Target, serralysin from Pseudomonas: MFSVWDGGGNDTLDFSGFTQNQKINLTATSFSDVGGLVGNVSIAKGVTIENAFGGSGNDLIIGNQVANTIKGGAGNDLIYGGGGADQLWGGAGSDTFVYGASSDSKPGAADKIFDFTSGSDKIDLSGITKGAGVTFVNAFTGHAGDAVLTYASGTNLGTLAVDFSGHGVADFLVTTVGQAAASDIVA

Starting binder, a nanobody numbered sequentially along its chain: DVQLVESGGGLVQPGGSLRLSCAASGRTDSLNVMGWFRQAPGKEREFIGAILFIIDIPYYAVSEKGRFTISRDNSKNTLYLQMNSLRPEDTAVYYCAALENFFGIREAEKYDYWGQGTLVTVSS

Modelled complex:
Amino acid sequence: MFSVWDGGGNDTLDFSGFTQNQKINLTATSFSDVGGLVGNVSIAKGVTIENAFGGSGNDLIIGNQVANTIKGGAGNDLIYGGGGADQLWGGAGSDTFVYGASSDSKPGAADKIFDFTSGSDKIDLSGITKGAGVTFVNAFTGHAGDAVLTYASGTNLGTLAVDFSGHGVADFLVTTVGQAAASDIVA
Amino acid sequence: DVQLVESGGGLVQPGGSLRLSCAASGRTDSLNVMGWFRQAPGKEREFIGAILFIIDIPYYAVSEKGRFTISRDNSKNTLYLQMNSLRPEDTAVYYCAALENFFGIREAEKYDYWGQGTLVTVSS
Repeated sequence: MFSVWDGGGNDTLDFSGFTQNQKINLTATSFSDVGGLVGNVSIAKGVTIENAFGGSGNDLIIGNQVANTIKGGAGNDLIYGGGGADQLWGGAGSDTFVYGASSDSKPGAADKIFDFTSGSDKIDLSGITKGAGVTFVNAFTGHAGDAVLTYASGTNLGTLAVDFSGHGVADFLVTTVGQAAASDIVA
Repeated sequence: DVQLVESGGGLVQPGGSLRLSCAASGRTDSLNVMGWFRQAPGKEREFIGAILFIIDIPYYAVSEKGRFTISRDNSKNTLYLQMNSLRPEDTAVYYCAALENFFGIREAEKYDYWGQGTLVTVSS
């Protein structure tokens, strides 16, 4: 077992050198499964780690409530950024970015997915929608579940904005480098 | 080993509600996911939804249109399925399943443990 402690700063758990499926958890007092071992890395109480890098296996990477930098690496990774304005890379493979609440990526503190590959990567909002889906529109209509999906080819930047509350404004926002299509959104 | 026992199935009228329970026992510390599937006569087993324990986030099939809610009692290793606004097409055997892995959550063939199923019949 290996415990992580830190006096502050911007800290990284870099497990990019491994080929096994890993479970990397940035929450305080949590345990991670690294390099094919189970529960072998922990984060001490009161410690905040900001960044996590997975390897070439199929990894589960769990952020915390601060802004995190998460890189899945190769393989089919499942990435939960948590709260905060996260910087996310799925890497090679078919990766899924999971959101459990609109506050996980909100306007003013939105996640950015730096390597989104349409047809391969997915954004899973089904935990928020309970499978009710979203309605893609050009502008919010005041109906809960309206989603605006934009892409600017000149900058290769996209946005997914959702009005979950039905108040006519986005309460969920994610930006992507790379175009996300409606078929990439699991809702 | 892990045992899953469903309960709460039965006959209900269209528009009604049911709450299904799945109690897990045995070597439950190895589980990362518990979920619900259903199988109507002549159809393949269909994903309804699941919870990944470590982040406590539910995953739902898009076809349920918000009518179903999955929840978990963390202290008792019990998964619930609250089904509202039931329709005749919801008639099926409902299965609880558990997965030691954390990927393939939506794929029945990836699940390691299965309950015996509980029949839900929606008819007038």

The site centers on target strands bearing L60, I62, L78, Y80 and V98, with the polar K23, N58, D124 and S126 around them. The binder covers it mainly with CDR2 and CDR3, while its framework hydrogen-bonds to target S126, K130 and G131. All complexes here are modeled, so structures and binding outcomes are predictions, not measurements. Mutations are always in the binder, and target residues are marked as such.

F103->L is predicted to make no difference to binding. In CDR3, F103 only grazes target N21 and N58, whereas leucine settles against the latter. Elsewhere, a backbone hydrogen bond between binder K65 and target G131 disappears, perhaps offsetting the gain. The starting sequence remains the working design.

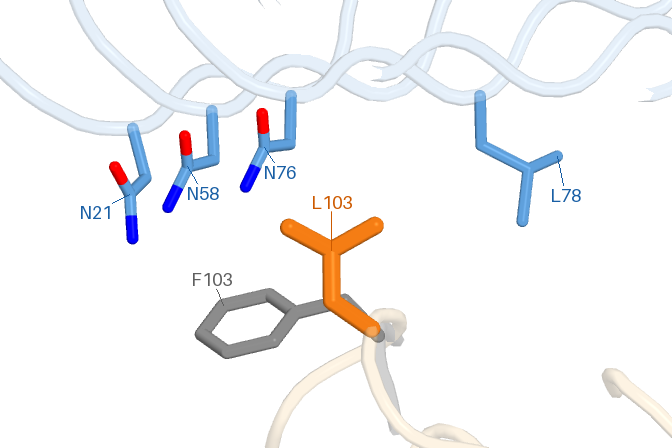
F103->L near target N21, N58, N76 and L78, with the old side chain gray, the new one orange and target residues blue. Only one of the repeated predictions is pictured each time, with dashes for its possible hydrogen bonds; the text counts only contacts that most of the models share.

For the binder carrying L52->F, F102->L and R106->L, predicted association is strongly disfavored relative to the working design. Beforehand, L52 in CDR2 rests on target L60. In CDR3, F102 covers target N58, D59 and L60, and R106 forms a salt bridge to target D124 and a hydrogen bond to target S126. A leucine side chain can make neither polar interaction, but the variant cannot be placed reliably, so the cause stays open.

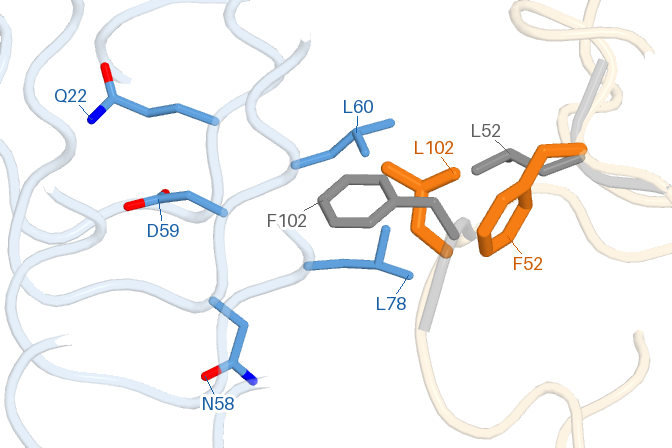
F102->L and L52->F laid onto the earlier design's pose, near target Q22, N58, D59, L60 and L78.

As far as binding goes, L52->G with Y59->W is predicted to be detrimental. Glycine has no side chain to maintain the contact with target L60. Further along CDR2, Y59 lies against target V98 and D124, while tryptophan meets target L78 and V98. Either the lost nonpolar contact or the bulkier ring could be responsible.

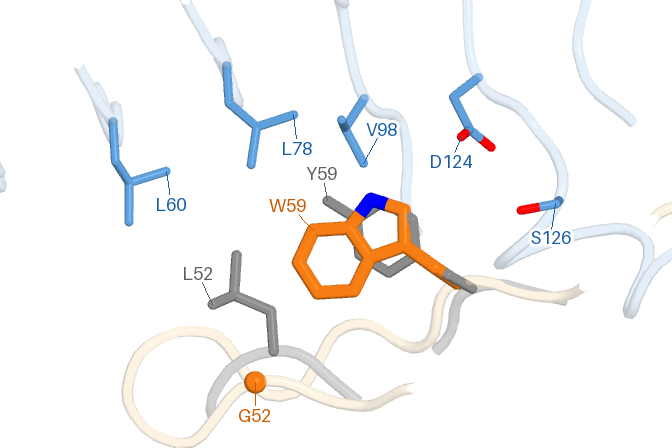
Y59->W and L52->G with target L60, L78, V98, D124 and S126.

Together, I55->W and F102->S are expected to make the binder bind much worse. I55 in CDR2 normally sits on target I62 and Y80, and F102 spans target N58 through L60. The variant has no dependable modeled position. Tryptophan may crowd the first patch, and serine may leave the second uncovered.

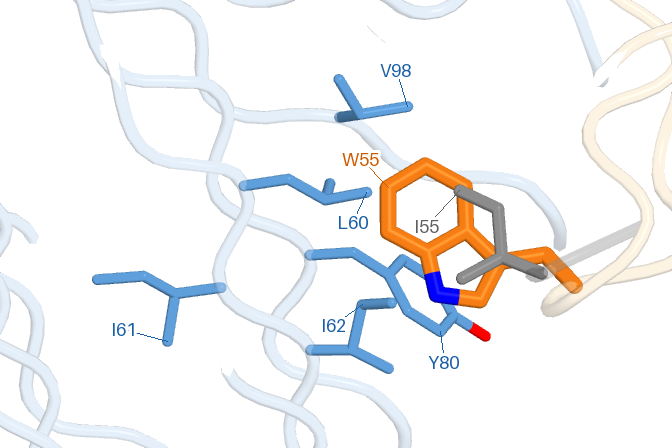
I55->W among target L60, I61, I62, Y80 and V98.

The variant with I55->T, P58->A and F102->A is judged far worse than the working design in predicted binding. Threonine still meets target I62 and Y80, and binder position 58 only brushes target S126 and G127 either way. A102 keeps target L60 but loses target N58 and D59. Losing the ring is a plausible cost, though it is not isolated, and a new contact between binder I54 and target N25 does not rescue the variant.

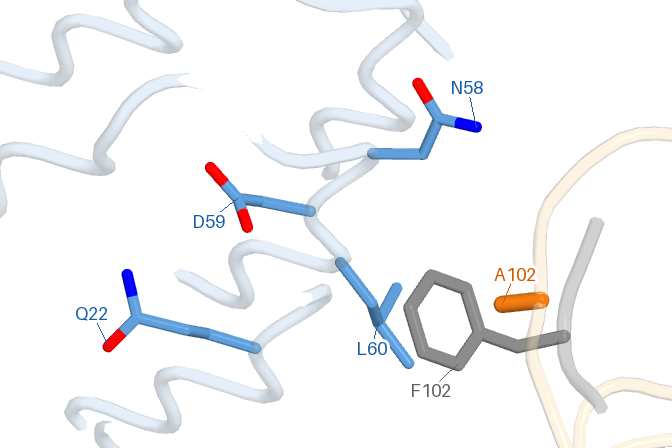
F102->A beside target Q22, N58, D59 and L60.

I57->L is predicted to improve binding. This CDR2 side chain moves from target Y80 and G100 onto target V98, and neighboring binder P58 comes to rest on target G127. Leucine matches isoleucine in size but branches farther from the backbone, which suggests a gain from shape. The working design now carries L57.

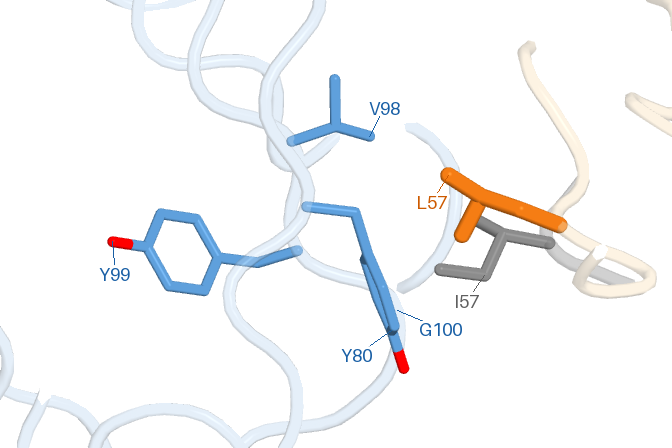
I57->L with target Y80, V98, Y99 and G100.

With R106->Y, modeled association is disfavored relative to the working design. Tyrosine hydrogen-bonds to target D124 and S126, the same partners arginine has, but its neutral hydroxyl cannot form the salt bridge. The missing charge pairing may explain the loss in this background.

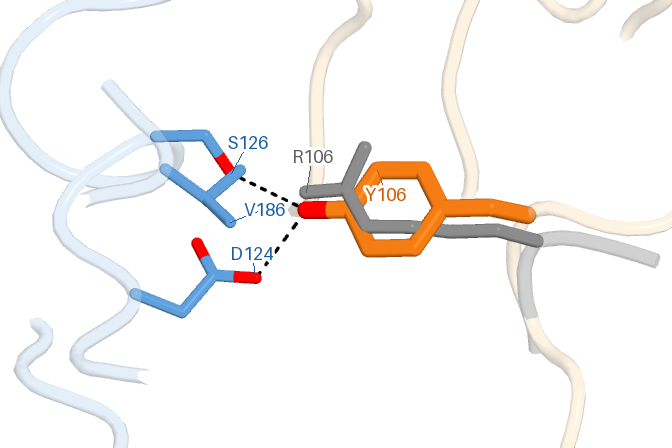
R106->Y near target D124, S126 and V186.

For predicted binding, L57->I with F103->N is detrimental. The restored isoleucine touches target Y80 and G100 as well as V98, yet binder P58 loses its contact with target G127. Binder position 103 lies against target N58 before and after. The result fits the earlier preference for L57, although the asparagine may contribute.

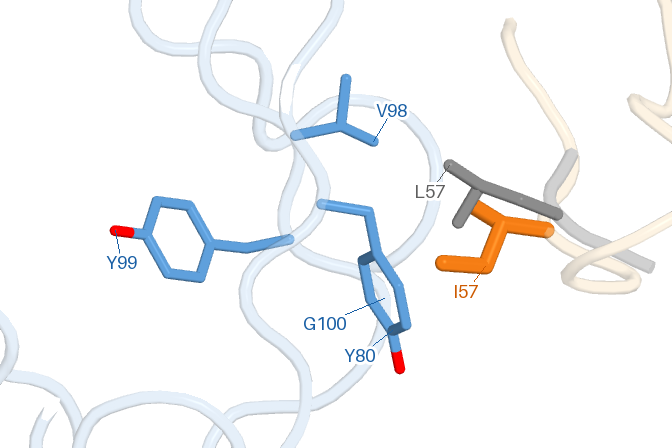
L57->I with target Y80, V98, Y99 and G100.

The combination of I54->F, F102->N and F103->S is computed to make the binder bind much worse. In CDR2, I54 touches target K23 and I62, and phenylalanine keeps only the lysine. N102 loses the ring's contact with target Q22, stays on target D59 and L60, and hydrogen-bonds to the backbone of target N58, a residue that S103 still touches. Replacing both CDR3 rings with small polar groups may sacrifice more nonpolar burial than a hydrogen bond repays.

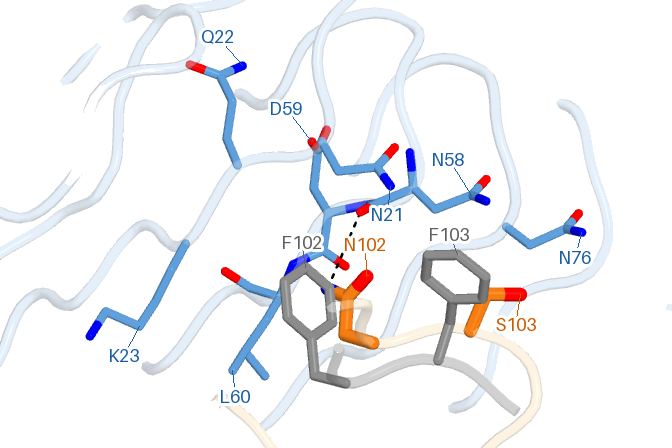
F102->N and F103->S near target N21, Q22, K23, N58, D59, L60 and N76.

Compared with the working design, the variant with L52->F and I54->V is predicted to bind far worse. F52 reaches target L78 in addition to L60, while the shorter V54 keeps target I62 and loses target K23. Other contacts shift too: binder L57 gains target Y80 and binder T69 hydrogen-bonds to target K130, but binder P58 leaves target G127. These mixed changes do not readily explain so large a loss.

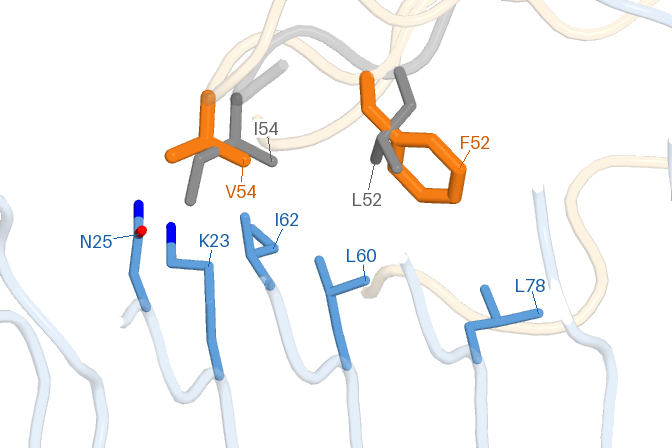
I54->V and L52->F with target K23, N25, L60, I62 and L78.

I54->M, F102->E and F103->Y together are expected to impair binding severely. M54 adds target N25 to its contacts, and Y103 gains a hydrogen bond to target N21. E102 touches target K23 and L60 but gives up target Q22, N58 and D59, and binder Y59 loses target D124. A carboxylate may be poorly suited to a spot beside a leucine and an aspartate, though its effect is not separated from the others.

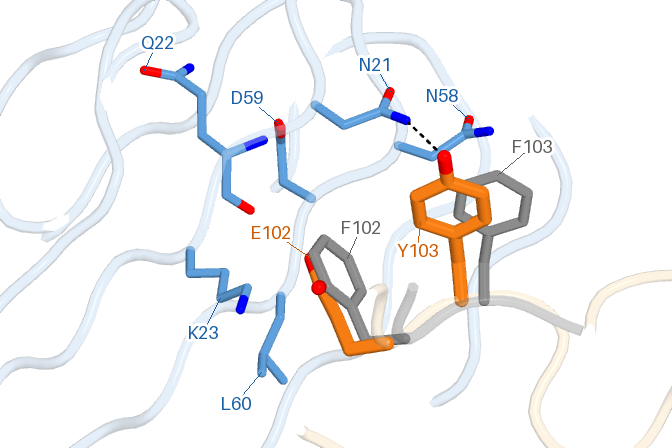
F102->E and F103->Y near target N21, Q22, K23, N58, D59 and L60.

For the binder carrying L52->N, computed association is strongly disfavored relative to the working design. Asparagine is close to leucine in size but polar, and it hardly reaches target L60. Binder N32 also loses its hydrogen bond to target K23, and binder P58 and Y59 come away from target G127 and D124, respectively. This single mutation suggests that the leucine-to-leucine contact helps seat the wider interface.

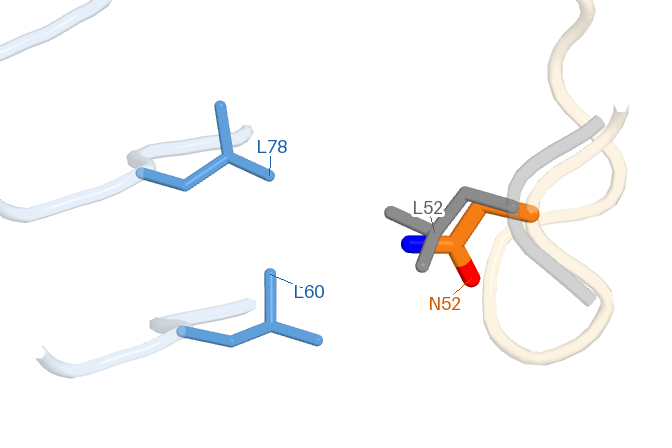
L52->N beside target L60 and L78.

As far as binding goes, the set N32->D, F103->L and I105->V is predicted to be beneficial. In CDR1, D32 turns the hydrogen bond with target K23 into a salt bridge. L103 touches target N76 as well as N58, V105 loses isoleucine's faint contact with target L78, and binder F102 now reaches that residue. The charge pair is an attractive explanation, since F103->L alone is predicted to be neutral in the starting design, but no variant isolates it. All three mutations enter the working design.

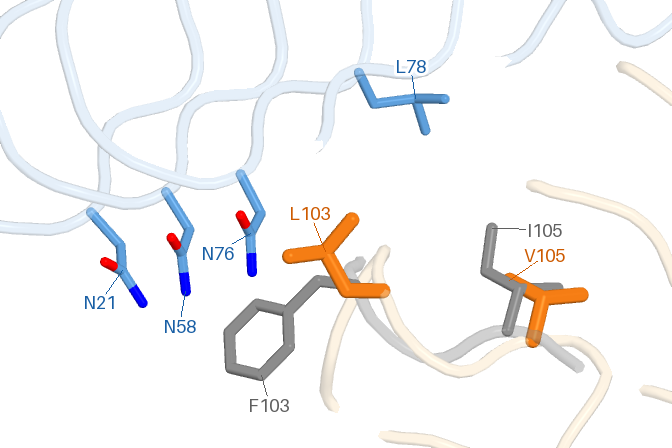
F103->L and I105->V with target N21, N58, N76 and L78.

L52->I, I54->L and Y59->T are together expected to make the binder bind worse. I52 leaves target L60 and only skims target L78, while L54 spreads from target I62 onto target K23 and L60. T59 hydrogen-bonds to target D124 and S126 but lacks tyrosine's contact with target V98. The new interactions apparently do not make up for the lost packing.

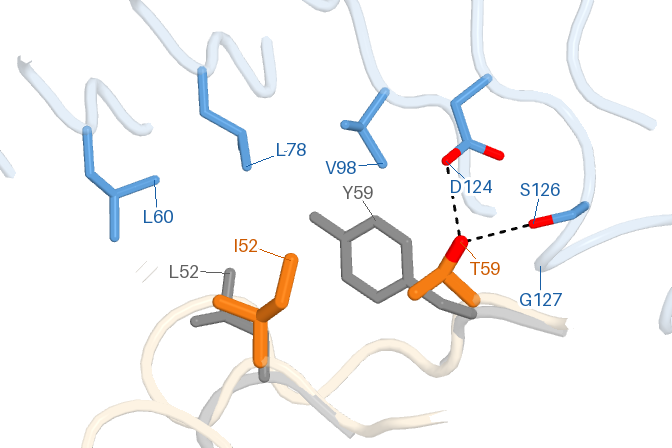
Y59->T and L52->I near target L60, L78, V98, D124, S126 and G127.

The variant with F53->L and R106->Y is judged better than the working design in predicted binding. Position 53 in CDR2 has no persistent target contact with either side chain. Y106 again replaces the salt bridge with hydrogen bonding to target D124 and S126, an exchange that is unfavorable on its own in the earlier background. The contacts do not explain the reversal, which could reflect an indirect effect of L53 or the mutations adopted in between. Both mutations are kept.

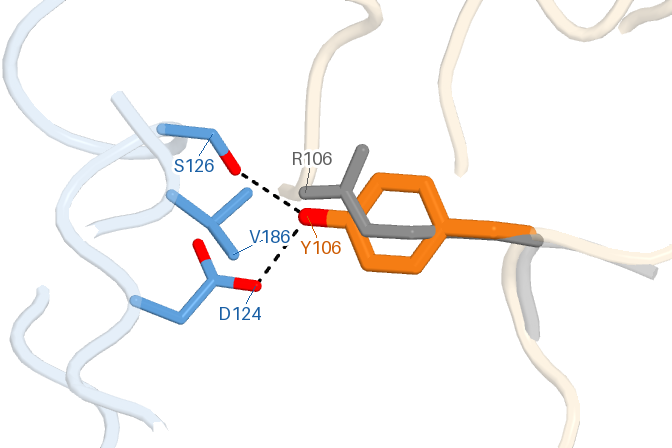
R106->Y with target D124, S126 and V186.

This last variant is the best overall and is predicted to bind far better than the start, with a confidently modeled interface. It carries N32->D, F53->L, I57->L, F103->L, I105->V and R106->Y.

Final sequence: DVQLVESGGGLVQPGGSLRLSCAASGRTDSLDVMGWFRQAPGKEREFIGAILLIIDLPYYAVSEKGRFTISRDNSKNTLYLQMNSLRPEDTAVYYCAALENFLGVYEAEKYDYWGQGTLVTVSS

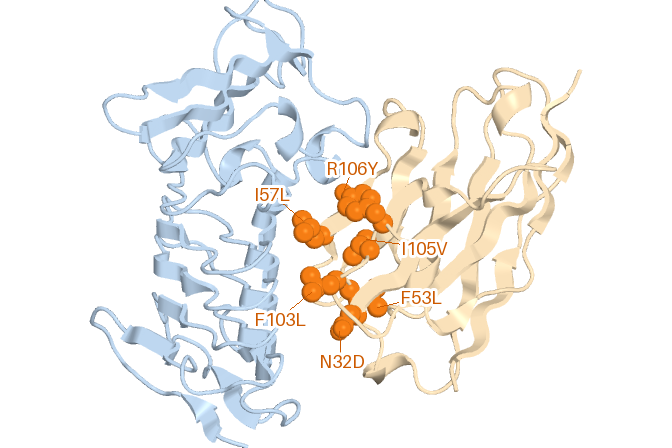
The whole final complex, with the target pale blue, the binder pale orange and side chains that differ from the start as orange spheres.

The predictions favor a binder that lays fitted nonpolar side chains across the target's strands. In CDR2, that means L52 on target L60, I54 and I55 around target I62 and Y80, and L57 and Y59 on target V98. Single mutations support leucine over asparagine at 52 and over isoleucine at 57. In CDR3, the favored designs keep the broad ring of F102 over target N58, D59 and L60, while position 103 accepts leucine in place of phenylalanine.

Around that core, the best design pairs an acidic D32 with target K23 and offers target D124 and S126 a hydrogen-bonding side chain at 106, either arginine or tyrosine depending on the surrounding sequence. Binder framework residues Y60, K65, G66 and T69 hold the target stretch from S126 to G131, largely through backbone hydrogen bonds.

The predictions argue against a polar residue at binder position 52. They also disfavor every other tested variant that replaces L52, I54, I55, Y59 or F102, although those mutations come in combinations and their individual costs are unknown. An added hydrogen bond or a larger side chain is no assurance of better predicted binding when this core packing is disturbed.